The binding site on this WXG100 family type VII secretion target from Aeromicrobium is a helical surface rich in small and polar residues. A binder has to cover its glycines and scattered hydrophobic side chains while finding partners for the hydroxyls and charges it takes away from water.

Target sequence: MAGMVGMNVEEVRNLSRHMDSVATQIEQAARQITSLMSSTTWVGNDRTAFEGDWTGQHMTAISHVVTAVRQAGQVAGRNADDQEQVANG

Starting nanobody (VHH): QVKLEESGGGLVQAGGSLRLSCAASGRISSIASMGWFRQTPGKERELVAAINETLGIIHYADSVKGRFTISRDNAKSTVYLQMNSLKPEDTAVYYCAADDRDTGQQYWGPGTQVTVSS

The two are predicted to dock like this:
Amino acid sequence: MAGMVGMNVEEVRNLSRHMDSVATQIEQAARQITSLMSSTTWVGNDRTAFEGDWTGQHMTAISHVVTAVRQAGQVAGRNADDQEQVANG
Amino acid sequence: QVKLEESGGGLVQAGGSLRLSCAASGRISSIASMGWFRQTPGKERELVAAINETLGIIHYADSVKGRFTISRDNAKSTVYLQMNSLKPEDTAVYYCAADDRDTGQQYWGPGTQVTVSS
């Protein structure tokens, strides 16, 4: 291998894979809360408001986090791929 | 800068079916959640069904489970509500809603009337 580079390619790939795994765990948590809301005995105006808020703004905020974590992981993965390509060439 | 337009509402007999459509246009690439709400005079707007494909979630209000189905055509940025076994208590104005995951902004359509006669 030619000289030292500014990253350990394998460790950065591990970070990328871990970030994707965490994003999936966040998705699973959102699905679990939604399922629990569906199975919880609760009626009235407060339930209606909570249900609307959860399925709208709160799930949307979680979607933002999931997308951001996955995108950051993909950036890390692409940086590791690019560095490996340079090191091999 | 998202515009939502509902269609498919109308008058139907109890036990019948309707299919609502909501077409989204404008800057729609970050729309994460879409859904249907309904409102009867004198009551608060309530959720009917929502779909969030980023999270893999489809959710229905208890009152419509088994009778209504939400689906989305991502190629056309359209969300549908198939309403079967309609009851007079389903009579309401149905609103399409969408939530932008990047800005947090919520968009609403102008609504479409569904009237179920006995």

Numbering is sequential along each chain, not an antibody scheme, and residues are the binder's unless marked as the target's. Every structure and outcome here reflects a computational prediction of the interface, not a laboratory measurement. The starting nanobody is the first running best.

## Design 1

T54→H and I57→D both alter CDR2. T54 rests against target S63, and I57 against target A30, R31, T34 and M59. With this pair, the binder ends up with far worse predicted binding. No reliable pose emerges. A likely cost is placing a carboxylate where isoleucine covers mostly nonpolar atoms.

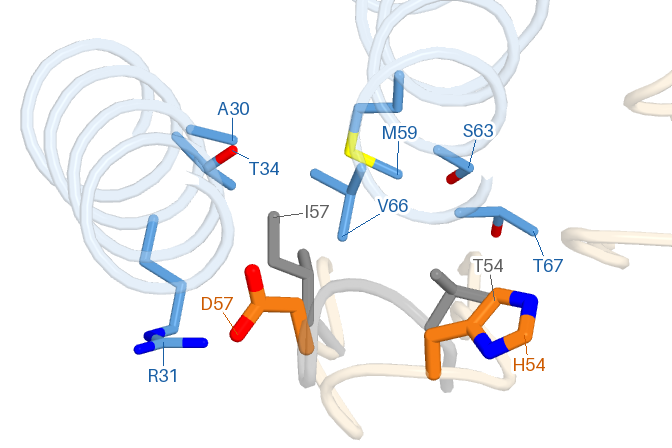
I57→D and T54→H overlaid on the earlier pose near target T34, M59 and S63, with old side chains gray, new ones orange and target residues blue. The close-ups each come from a single predicted structure, whose polar contacts are dashed; the text goes by what most predictions agree on, which may be fewer bonds.

## Design 2

N52→Q lengthens an amide that hydrogen-bonds to target S63, while L55→I reshapes a side chain lying against target E27, A30, M59 and I62. Incorporating both is predicted to reduce affinity sharply. The binder's placement becomes uncertain. Both substitutions preserve chemical character, which suggests that CDR2 depends on precise shape.

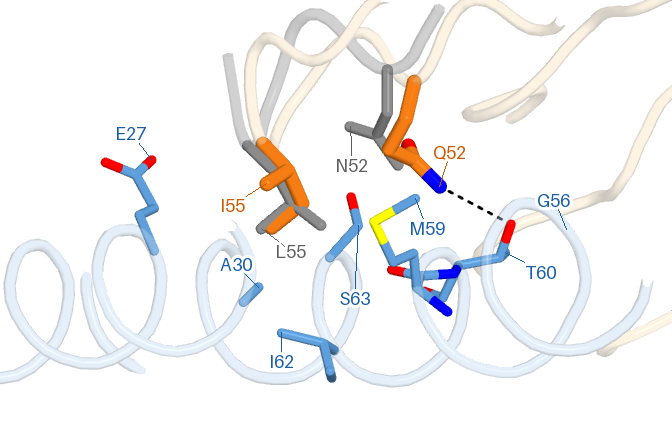
L55→I and N52→Q beside target E27, M59, I62 and S63.

## Design 3

S33→T adds a methyl to a CDR1 residue that hydrogen-bonds to the backbone of target T55. Q105→K changes a CDR3 residue with no lasting contact. The pair is worth a look, because it improves predicted binding, and both carry forward into the running best. T33 hydrogen-bonds to target T60 instead, while K105 stays unengaged. A50 loses contact with target T55, and R101 with target S63. The new bond is a plausible cause, though neither substitution is tested alone.

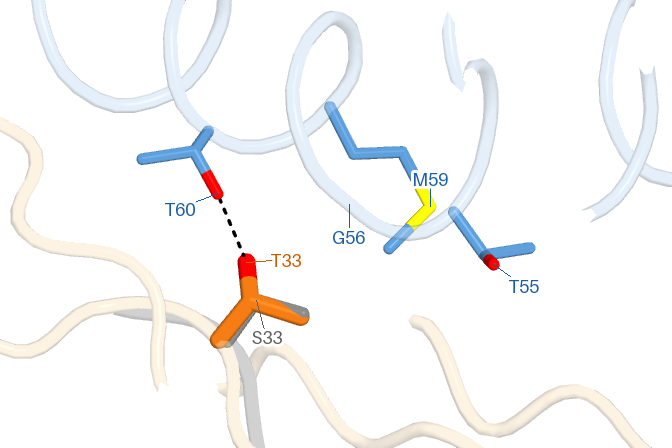
S33→T among target T55, G56, M59 and T60.

## Design 4

G56→R replaces a CDR2 glycine that grazes target R31, and G104→K a CDR3 glycine with no consistent contact. Under these substitutions, computed affinity moves steeply downward. There is no dependable pose to explain why, although either glycine might permit a loop shape that larger residues disfavor.

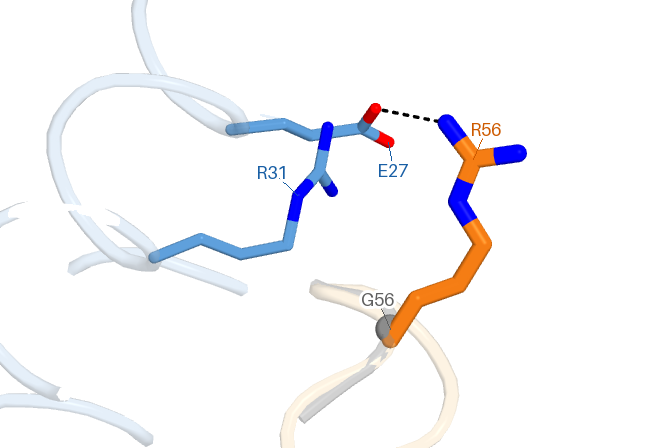
G56→R near target E27 and R31.

## Design 5

I57→Y, H59→Y and D99→N come together. I57 covers the patch around target T34, and D99 lies against target G56 and T60. H59 contacts target T34, M37, E51 and T55, and hydrogen-bonds to target S38 and E51. The predicted effect on binding is strongly negative. No convincing complex forms, perhaps because the tyrosines crowd the helices or disrupt the histidine's bonds.

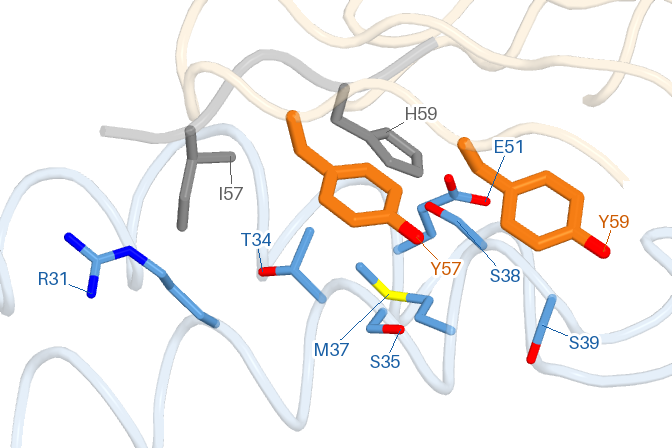
I57→Y and H59→Y facing target R31, T34, S38 and E51.

## Design 6

L55→I is paired with D102→G. L55 sits among target E27, A30, M59, I62 and S63, while D102 only brushes target H64. The modelled complex is likely much looser than with the running best. Its geometry is unresolved. Suspicion falls on the isoleucine shared with design 2, though glycine could also loosen CDR3.

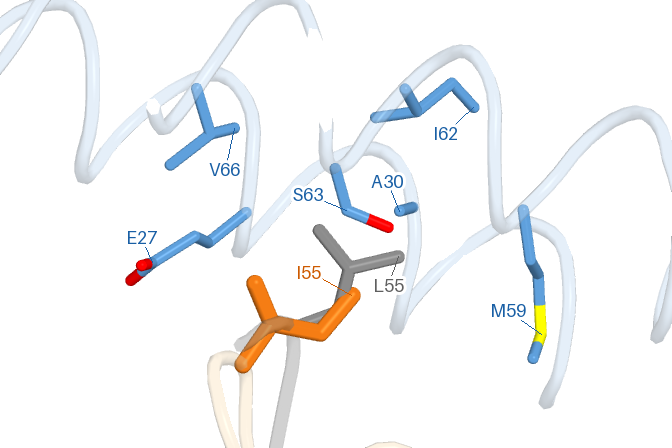
L55→I overlaid on the earlier pose, with target A30, M59, I62 and V66.

## Design 7

G56→A and D100→T alter residues that skim target R31 and T60, respectively. Here the binder ends up with worse predicted binding. Both light contacts persist and A32 gains contact with target T60, but the backbone of R101 loses its hydrogen bond to target H64. A small shift in CDR3 may account for the decline.

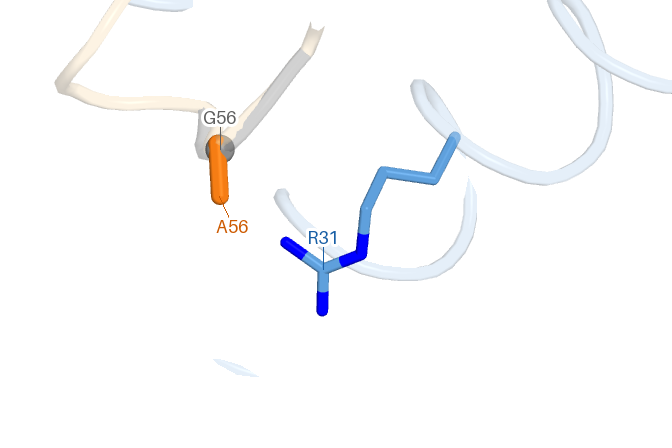
G56→A next to target R31.

## Design 8

G56→R, at the edge of target R31, accompanies R101→Y. R101 leans on target H64 and bonds to it through its backbone. Incorporating the pair is expected to leave affinity about the same, so the running best stands. R56 grazes target E27 and R31, and Y101 meets target H64 without the hydrogen bond. Arginine appears tolerable at position 56, pointing toward G104→K in design 4, unless the tyrosine offsets a cost here.

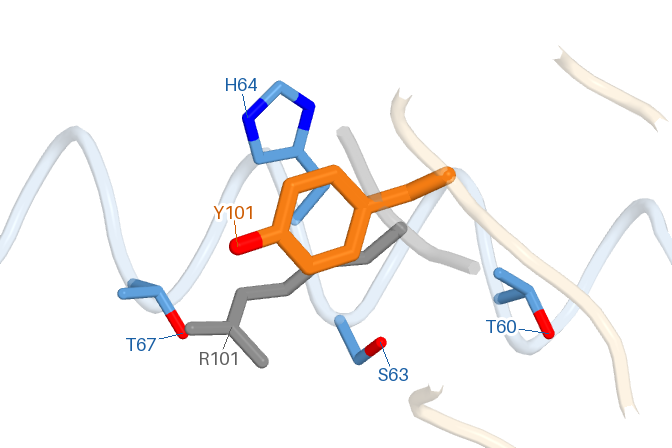
R101→Y beside target T60, S63, H64 and T67.

## Design 9

H59→D, D99→R and R101→K change the partners of target S38 and E51, target G56 and T60, and target H64, respectively. The set merits a look, because it severely impairs predicted binding. No trustworthy pose remains. Aspartate may be repelled by target E51, and arginine may be too long for position 99.

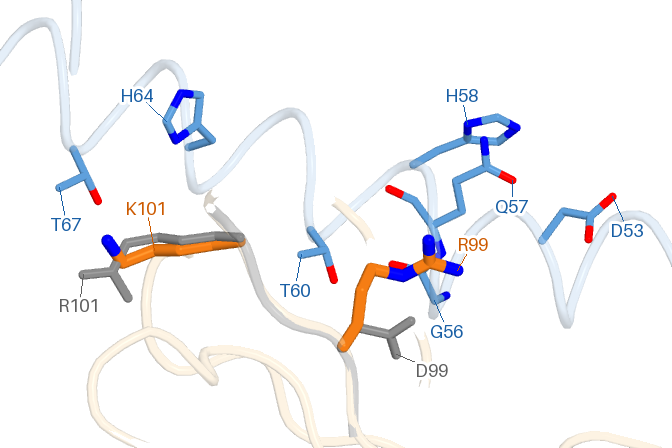
D99→R and R101→K overlaid on the earlier pose near target G56, T60 and H64.

## Design 10

T54→V removes a hydroxyl beside target S63, and D99→P replaces the aspartate over target G56 and T60. Under this pair, predicted affinity falls a long way. V54 reaches target V66 as well as S63, P99 keeps the aspartate's neighbors, and framework E44 loses target N45. These contacts hardly explain so large a drop, which may come from proline constraining CDR3 or from the missing carboxylate.

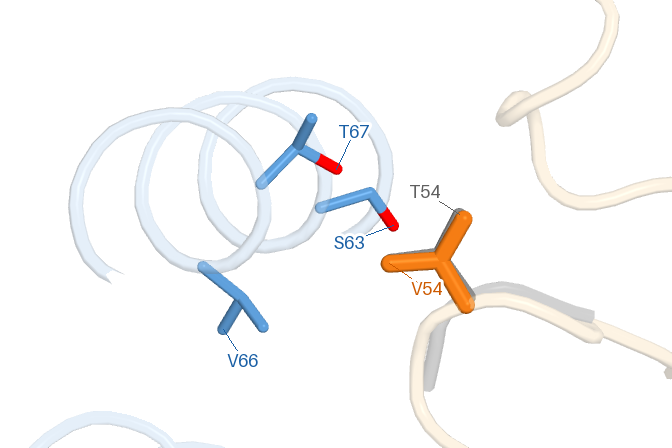
T54→V with target S63, V66 and T67.

## Design 11

L55→I, in the patch around target M59, is combined with G56→D, on the fringe of target R31. The computed effect on binding is heavily negative. I55 keeps the backbone hydrogen bond to target R31 and gains target V66, but loses target A30 and I62. D56 still only grazes target R31. Branching nearer the backbone seems to fit this patch poorly, consistent with designs 2 and 6.

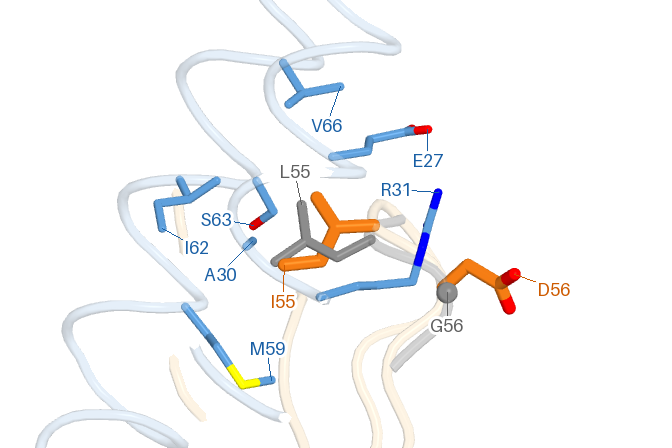
L55→I and G56→D near target A30, R31, I62 and V66.

## Design 12

D99→E, D100→E and D102→Y enlarge three CDR3 aspartates. D99 lies on target G56 and T60, while D100 and D102 lightly touch target T60 and H64, respectively. The predicted complex is likely far looser than with the running best. The binder finds no settled position. Since both glutamates keep their charge, added length is a candidate cause, as is the tyrosine.

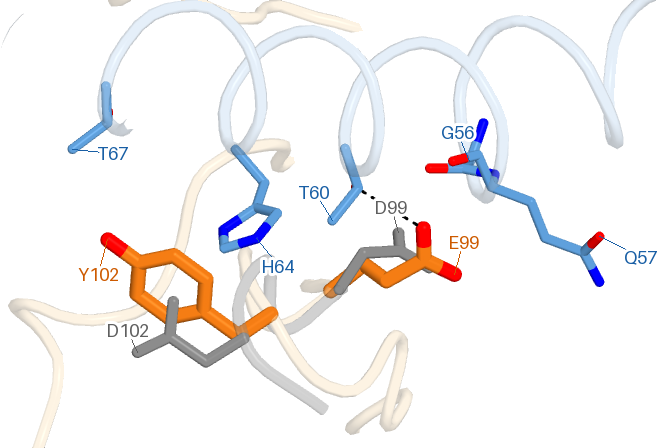
D99→E and D102→Y beside target G56, T60 and H64.

## Design 13

T33→K replaces a hydrogen-bond partner of target T60, and T54→Q a neighbor of target S63. With these two, the binder ends up binding far worse in the prediction. Its pose is unreliable. Lysine plausibly cannot fit where a short hydroxyl side chain meets the helix.

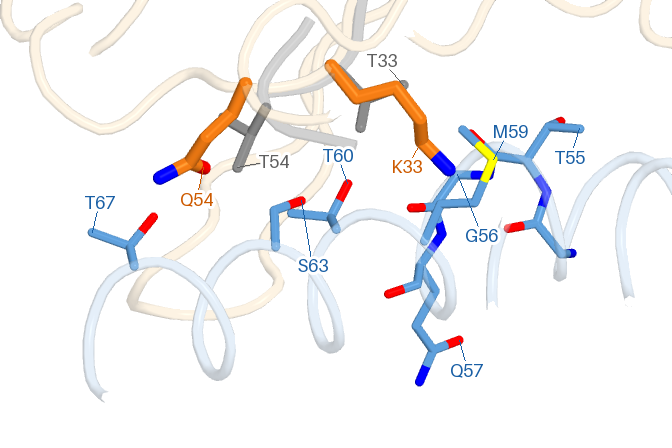
T33→K and T54→Q overlaid on the earlier pose near target T55, T60 and S63.

## Design 14

T33→S, T54→K and R101→Y alter residues that touch target T60, S63 and H64, respectively. Incorporating them is predicted to reduce affinity. S33 bonds to target T60 and the target T55 backbone, while K54 and Y101 retain those positions' neighbors. A32 gains contact with target T60, and A50 with target T55. N52 trades its bond to target S63 for one to the target M59 backbone. That rearrangement, or the missing methyl at position 33, may outweigh the added contacts.

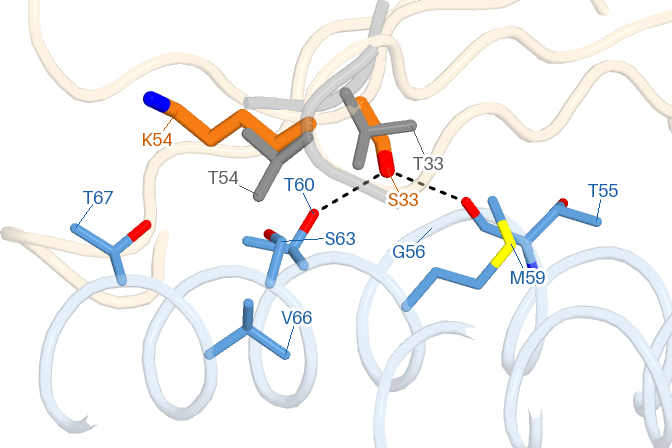
T33→S and T54→K among target T55, M59, T60 and S63.

## Design 15

L55→H, H59→K and D99→R replace the leucine beside target I62, the histidine bonded to target S38 and E51, and the aspartate over target G56. The trio is notable because it greatly weakens predicted binding. No clear binding geometry survives. Histidine may be too polar for the leucine's patch, and the long cations may fit poorly.

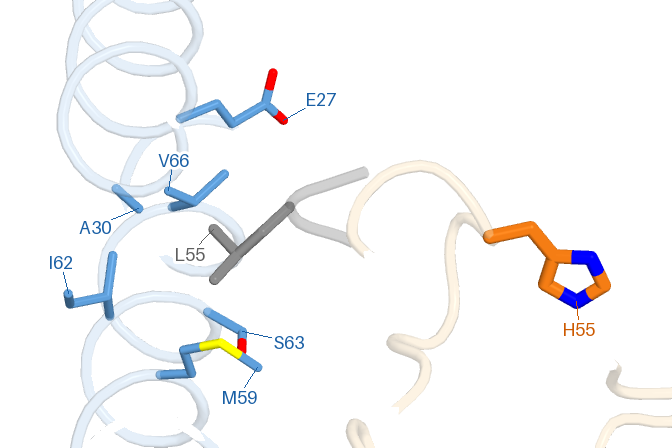
L55→H overlaid on the earlier pose, with target E27, A30, M59 and I62.

## Design 16

A32→G trims a CDR1 residue that skims target T60 and S63. It comes with T54→V, beside target S63, and R101→Y, beside target H64. Under these substitutions, predicted affinity moves upward, and all three enter the running best. G32 remains peripheral, V54 adds target V66, and Y101 lies against target T60 and H64, without the backbone bond. T33 now rests on target T55 and G56 and bonds to the target T55 backbone. Broader nonpolar contact and a better-seated CDR1 may share the credit. Valine's presence here also implicates proline in design 10.

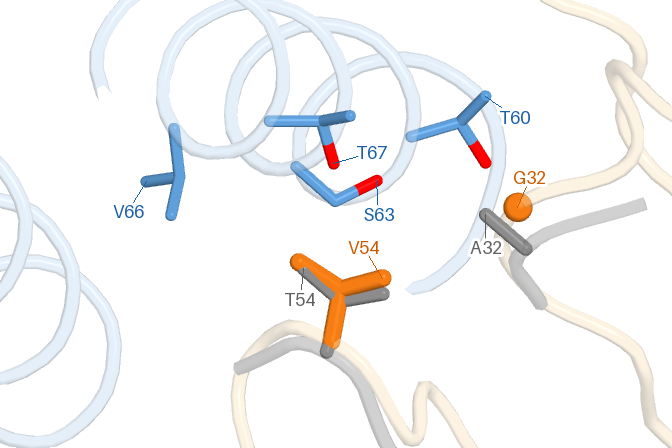
T54→V and A32→G near target T60, S63, V66 and T67.

## What this target wants

Design 16 is the overall best, carrying A32→G, S33→T, T54→V, R101→Y and Q105→K. It is predicted to bind far better than the start, with moderate confidence in the modelled interface.

Final sequence: QVKLEESGGGLVQAGGSLRLSCAASGRISSIGTMGWFRQTPGKERELVAAINEVLGIIHYADSVKGRFTISRDNAKSTVYLQMNSLKPEDTAVYYCAADDYDTGKQYWGPGTQVTVSS

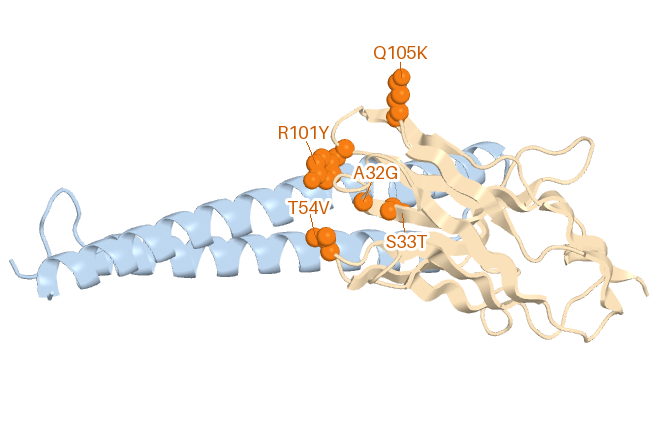
The whole final complex, with the target pale blue, the binder pale orange and side chains that differ from the start as orange spheres.

The predictions favor aliphatic side chains in CDR2: L55 and I57 over target A30 and M59, with V54 reaching target V66. Compact polar residues supply the hydrogen bonds, H59 to target S38 and E51, N52 to target S63, and T33 to target T55 and T60. In CDR3, D99 covers target G56 and T60, and either tyrosine or arginine at position 101 suits target H64. Framework F37 and L47 extend the interface over target G52, E51 and T55.

The predictions disfavor designs with isoleucine at position 55, charged or larger residues at 33, 57 or 59, or any tested replacement of D99. Because every substitution comes with others, these preferences are inferences, but together they favor preserving side-chain length and branching at the center of the interface and adding modest nonpolar contact at its edge.